Student: The target is a DUF5606 domain-containing protein from Flavobacteriales: MKLEKIISISGKSGLYKLVSQLRNGFIIEDVISKKKMSIGNNSQVSLLDNIAMFTTEAEVPLFEVFHNIAKANGYNETISHKSSDDELRKFMEEALADYDRDRVYISDIKKLAQWYNILQKAGYITAESFVTEEETAG

The starting nanobody, numbered sequentially along its chain, is: EVQLVESGGGQVETGGSLRLSCQASGSTDRIQFMAWFRQRPGKEREFVATIRLSDGSTTYGSSVKGRFTISRDNAKSTVYLQMNSLKPEDTAVYYCYALAGFEGSWGQGTQVTVSS

In silico complex, binder last:
Amino acid sequence: MKLEKIISISGKSGLYKLVSQLRNGFIIEDVISKKKMSIGNNSQVSLLDNIAMFTTEAEVPLFEVFHNIAKANGYNETISHKSSDDELRKFMEEALADYDRDRVYISDIKKLAQWYNILQKAGYITAESFVTEEETAG
Amino acid sequence: EVQLVESGGGQVETGGSLRLSCQASGSTDRIQFMAWFRQRPGKEREFVATIRLSDGSTTYGSSVKGRFTISRDNAKSTVYLQMNSLKPEDTAVYYCYALAGFEGSWGQGTQVTVSS
Repeated sequence: MKLEKIISISGKSGLYKLVSQLRNGFIIEDVISKKKMSIGNNSQVSLLDNIAMFTTEAEVPLFEVFHNIAKANGYNETISHKSSDDELRKFMEEALADYDRDRVYISDIKKLAQWYNILQKAGYITAESFVTEEETAG
Repeated sequence: EVQLVESGGGQVETGGSLRLSCQASGSTDRIQFMAWFRQRPGKEREFVATIRLSDGSTTYGSSVKGRFTISRDNAKSTVYLQMNSLKPEDTAVYYCYALAGFEGSWGQGTQVTVSS
């Protein structure tokens, strides 16, 4: 299962699937509850397949980081995003050993853990989900 | 956070050229890439061009490839869209986009109108 059309919205804690684009906004679906809603064009929306994480030498696609987390956890849930900063930094080192500590904030690490667990609960974290090419935002 | 300010929009005749600018401010060291999107009348917002700020690599939408060029000035945290050989179908609101960390930011948009 690809992370294509999975979005985050600033100010909202969940993840959504982009269902369709309207003249003045979007129809989206919560990946957990499956409830649909509309949002306006002024919403700050980010496609997850465009996201990458900085390393000291390069950028690694979010899908690849999720796959590292999945392999480390047997495709089960990982630590809570409410864990201590020290626990979260150790989690980040396991997920991406050479991550850039100056450009990857603790808030990013919290979102990584939170989004992984949301996707795992929604059924997106399986061995089959990662057998195809990964896409990056450039 | 990152804030984006677009400029350079306007009216131009078919075959003409226009250069858009987008200046980023705030946490600009965290920006992975900047991009241009556009929304033509009655159409969905569509991808135009992107540039990765670390190495300058670019990607273009098929309808603009060969006519539009995205470029950067990292010292000013600014990207440009040089639009050449403009056609009436390029008429749209052009939006700047930046991805920093896990958050995308959009500019307010700038209108480009290409008259026949």

Tutor: All structures and effects on binding here are computed, and none has been tested experimentally.

Student: The binder's Arg30, in CDR1, forms a salt bridge with the target's Asp108, hydrogen-bonds to its Arg103 backbone and rests against its Tyr105. Does Arg30Tyr reduce the predicted hold?

Tutor: Yes, the predicted hold is reduced, and no reliable pose emerges. Tyrosine cannot form the salt bridge, which may be why.

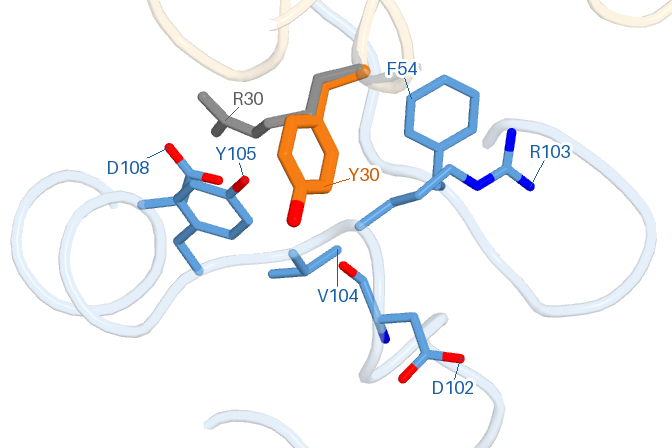
Arg30Tyr laid onto the earlier design's pose near target Arg103, Tyr105 and Asp108, with the old side chain gray, the new one orange and target residues blue. The close-ups each come from a single predicted structure, whose polar contacts are dashed; a bond that most other predictions lack is treated as absent in the text.

Student: The binder's Phe102, in CDR3, sits among the target's Ile51, Met53, Leu62, Asp108, Lys111, Leu112 and Trp115. Does Phe102Asp make a weaker binder?

Tutor: Yes, it is predicted to be weaker, with no dependable placement. Burying a charge in that largely hydrophobic pocket is probably costly.

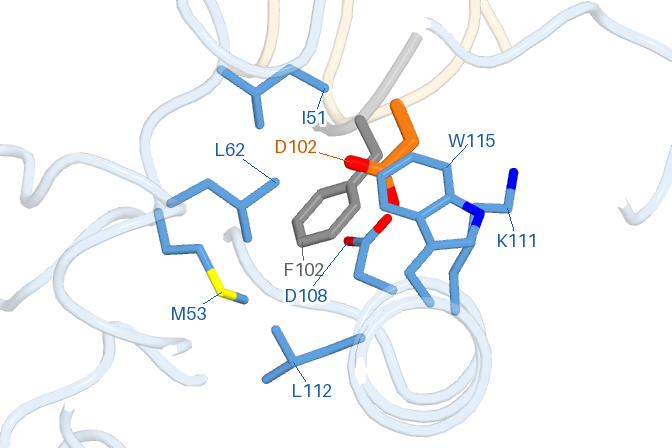
Phe102Asp with target Ile51, Met53, Leu62, Leu112 and Trp115.

Student: Next door, the binder's Gly101 grazes the target's Ile51 and Asp108. Does Gly101Ser weaken the interaction?

Tutor: No, the modelled interaction is essentially unaffected. Serine also brushes the target's Phe54 and Arg103, but such light contacts apparently add little. Glycine stays.

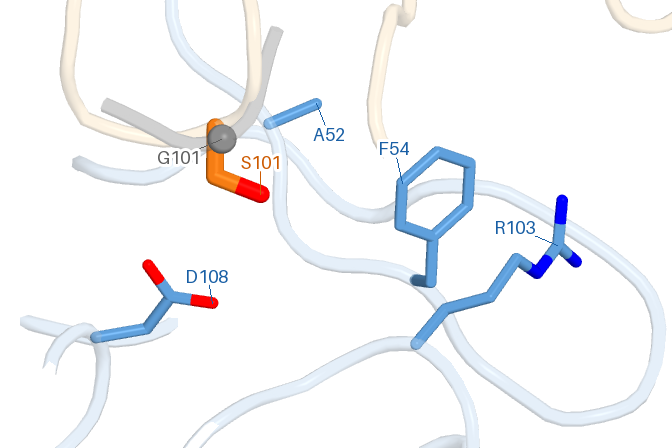
Gly101Ser with target Phe54, Arg103 and Asp108.

Student: The binder's Asp29, in CDR1, only skims the target's Phe54 and Arg103. How does Asp29Ser fare against the incumbent, the best design so far?

Tutor: It fares better in the predictions and becomes the incumbent. Serine skims the same residues, so the contacts don't explain the gain.

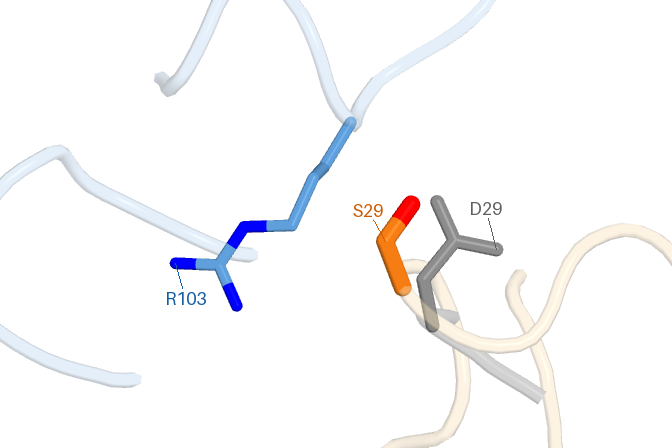
Asp29Ser with target Arg103.

Student: The binder's Gln32, also in CDR1, hydrogen-bonds to the target's Ala52 backbone and lies against Ala52 and Phe54. Does Gln32Leu leave binding intact?

Tutor: Yes, and predicted binding improves, so the change is kept. Leucine gives up the hydrogen bond but packs against the target's Ile51, Ala52, Phe54 and Glu59. The binder's Arg30 gains packing against target Arg103, while its Arg52 loses packing against Glu59. Covering this mostly nonpolar patch seems worth more than the bond.

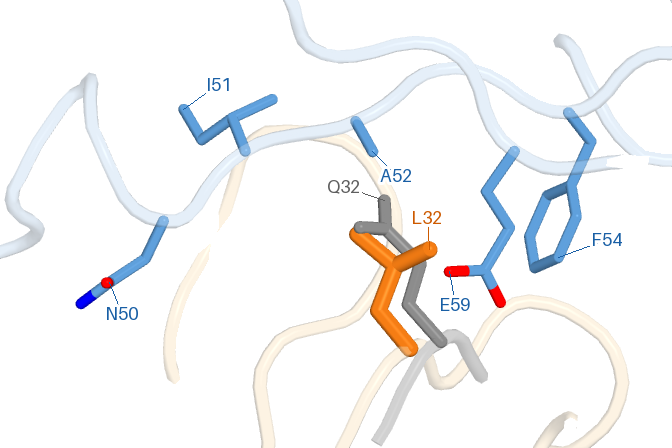
Gln32Leu with target Ile51, Ala52, Phe54 and Glu59.

Student: The binder's Ser29 lightly touches the target's Phe54 and Arg103. Does Ser29Tyr loosen the hold?

Tutor: Yes, the predicted hold is greatly reduced, and the pose becomes uncertain. A large ring may not fit here, however little serine touches.

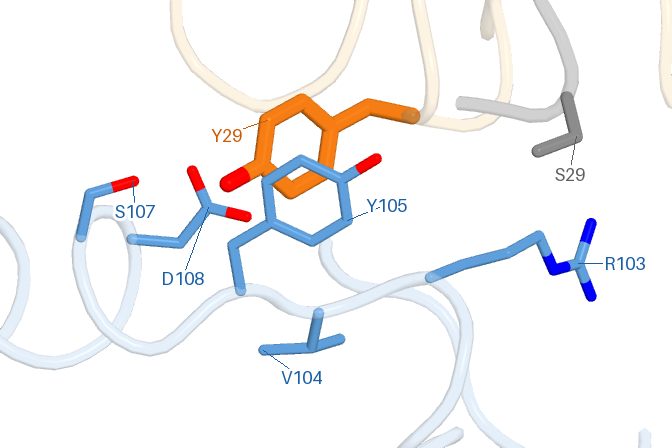
Ser29Tyr laid onto the earlier design's pose near target Arg103, Tyr105 and Asp108.

Student: The binder's Arg30 pairs with the target's Asp108, bonds to the Arg103 backbone and packs against Arg103 and Tyr105. Is the Arg30Gln variant a weaker binder?

Tutor: Yes, weaker by prediction. Glutamine keeps the backbone bond and the Tyr105 contact, and the binder's Trp106 picks up a backbone hydrogen bond to target Gln44. But the Arg103 packing goes, and a neutral hydrogen bond to Asp108 replaces the salt bridge, suggesting that the charge matters.

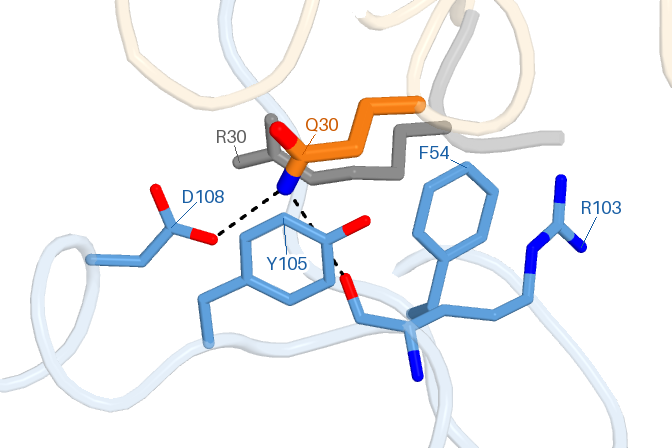
Arg30Gln with target Arg103, Tyr105 and Asp108.

Student: The binder's Phe33, in CDR1, rests on the target's Asn50. Does Phe33Leu weaken the interaction?

Tutor: No, the modelled interaction tightens, and this variant becomes the incumbent. Leucine still rests on Asn50, and the binder's Arg52 gains a hydrogen bond to that residue's backbone. Perhaps the smaller side chain makes room for it.

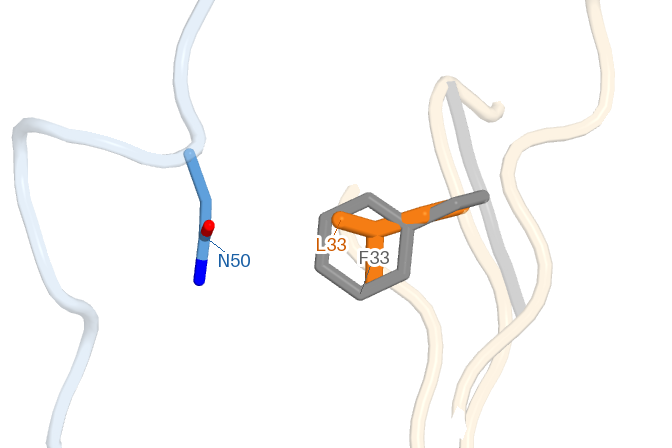
Phe33Leu with target Asn50.

Student: Besides that bond, the binder's Arg52, in CDR2, has a salt bridge with the target's Glu59. How does Arg52Ile compare with the incumbent?

Tutor: It is predicted to fare far worse. Isoleucine makes no lasting target contact, and the binder's Gly104 loses its backbone hydrogen bond to target Ser46. A short nonpolar side chain presumably cannot replace either of arginine's links.

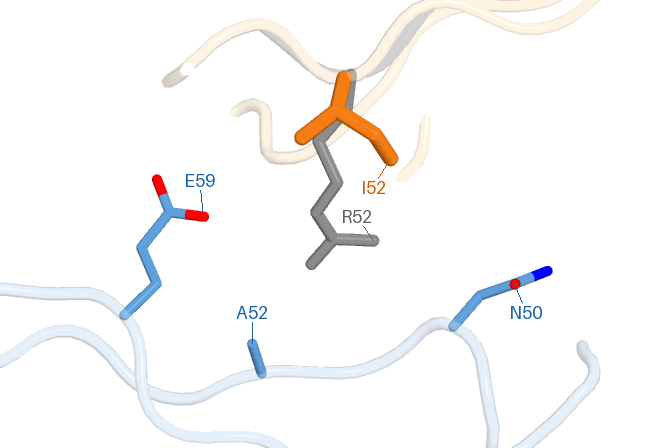
Arg52Ile with target Asn50 and Glu59.

Student: Does Arg30Ile leave binding intact, given the binder arginine's links to the target's Arg103, Tyr105 and Asp108?

Tutor: No, it severely impairs predicted binding. Isoleucine lies against the target's Phe54, Arg103 and Tyr105 but makes neither the backbone bond nor the salt bridge. Packing alone appears insufficient.

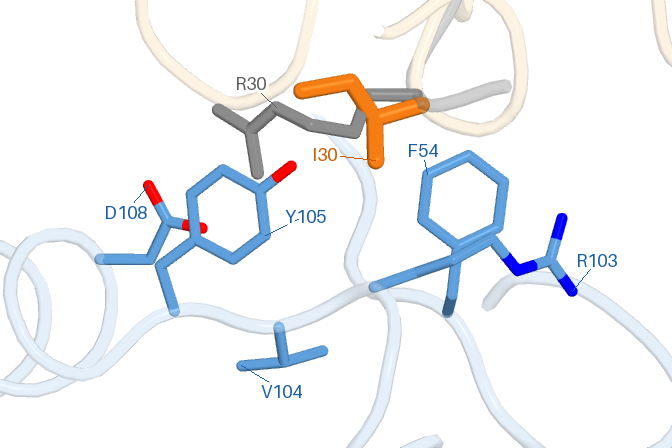
Arg30Ile with target Phe54, Arg103, Tyr105 and Asp108.

Student: With those same three arginine partners, does Arg30Tyr reduce the hold of the current incumbent?

Tutor: Yes, the predicted hold drops sharply, again without a trustworthy pose. The accumulated changes apparently don't make arginine dispensable.

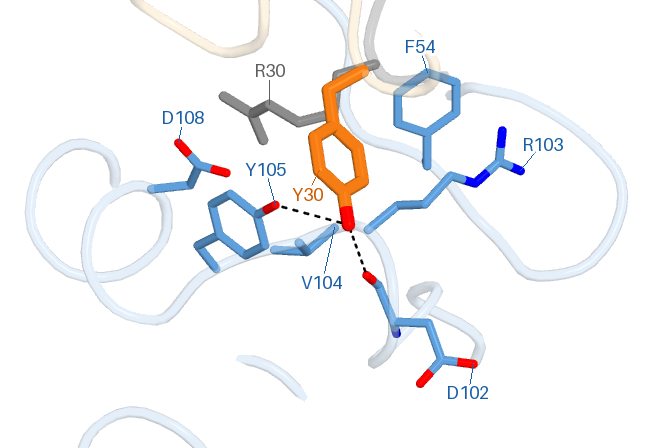
Arg30Tyr with target Arg103, Tyr105 and Asp108.

Student: The binder's Leu32 covers the target's Ile51, Ala52, Phe54 and Glu59. Does Leu32Met make a weaker binder?

Tutor: Yes, the expected binding is weaker. Methionine keeps the other contacts but loses Glu59. Leucine's branched shape may fill the site better than a flexible, unbranched chain.

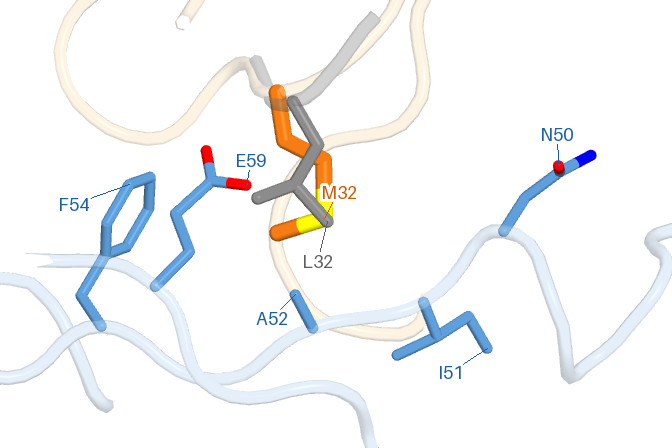
Leu32Met with target Ile51, Ala52, Phe54 and Glu59.

Student: The binder's Ser54, in CDR2, leans on the target's Glu59. Does Ser54Pro weaken the interaction?

Tutor: Yes, it weakens the modelled interaction. Proline still meets Glu59, but the binder's Arg52 loses its bond to the target's Asn50 backbone. Proline's rigid ring may reshape the loop that positions the arginine.

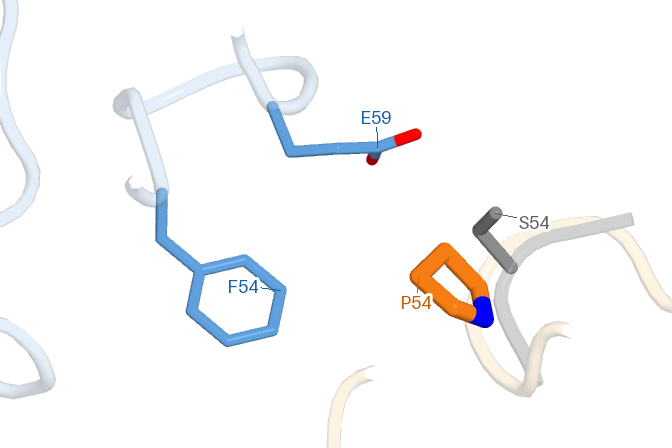
Ser54Pro with target Phe54 and Glu59.

Student: How does Leu32Asp fare, where the binder's leucine contacts the target's Ile51, Ala52, Phe54 and Glu59?

Tutor: Far worse in the predictions, with no convincing pose. Aspartate would put a negative charge on a greasy patch beside Glu59, likely unfavorable on both counts.

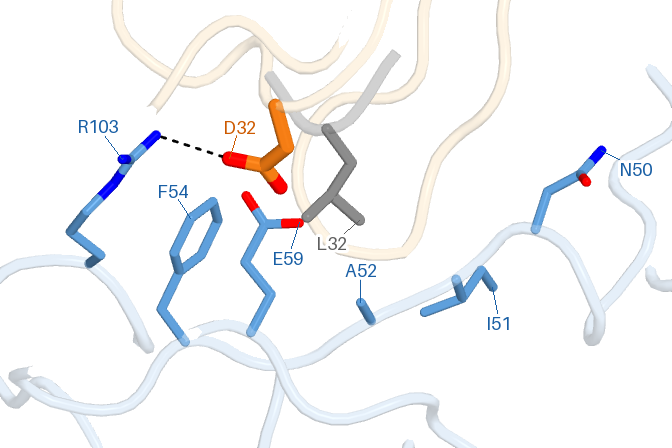
Leu32Asp with target Ile51, Ala52, Phe54 and Glu59.

Student: The binder's Arg52 engages the target's Asn50 backbone and Glu59. Does Arg52Met leave binding intact?

Tutor: No, predicted binding is heavily impaired. Methionine finds no stable contact with the target. Length without charge or hydrogen-bond donors seems inadequate.

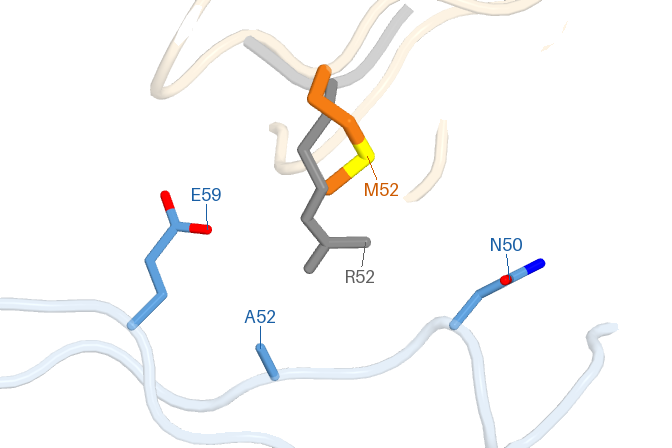
Arg52Met with target Asn50 and Glu59.

Student: And does Arg52Trp, replacing that same partner of Asn50 and Glu59, reduce the hold?

Tutor: Yes, the predicted hold is much reduced. Tryptophan merely brushes the target's Asn50, so bulk appears to be no substitute for arginine's polar links.

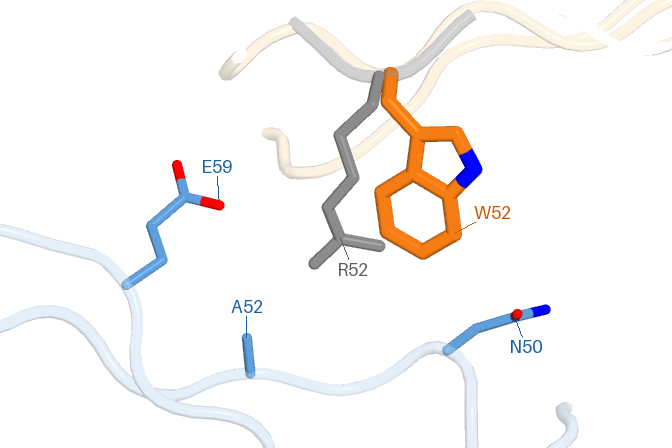
Arg52Trp with target Asn50 and Glu59.

Student: Which design comes out best overall?

Tutor: Asp29Ser/Gln32Leu/Phe33Leu is predicted to bind far better than the starting design, with moderate confidence in its interface. Its sequence is: EVQLVESGGGQVETGGSLRLSCQASGSTSRILLMAWFRQRPGKEREFVATIRLSDGSTTYGSSVKGRFTISRDNAKSTVYLQMNSLKPEDTAVYYCYALAGFEGSWGQGTQVTVSS

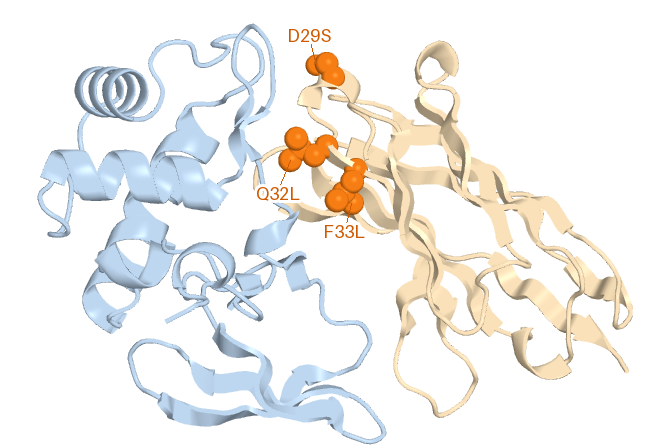
The whole final complex, with the target pale blue, the binder pale orange and side chains that differ from the start as orange spheres.

Student: So what does this target want from a binder?

Tutor: The predictions favor two arginines and well-fitted hydrophobic side chains. The binder's Arg30 pairs with the target's Asp108 and its Arg52 with Glu59, each also bonding to target backbone. Binder Phe102 fills the pocket around target Ile51, Met53, Leu62, Leu112 and Trp115. Leucine is favored at binder position 32, over the target's Ile51, Ala52 and Phe54, and at 33, against Asn50. A small, neutral serine suits binder position 29, while 101 tolerates glycine or serine.

On the binder, the predictions argue against uncharged replacements for either arginine, aspartate at 32 or 102, methionine at 32, a bulky ring at 29 and proline at 54.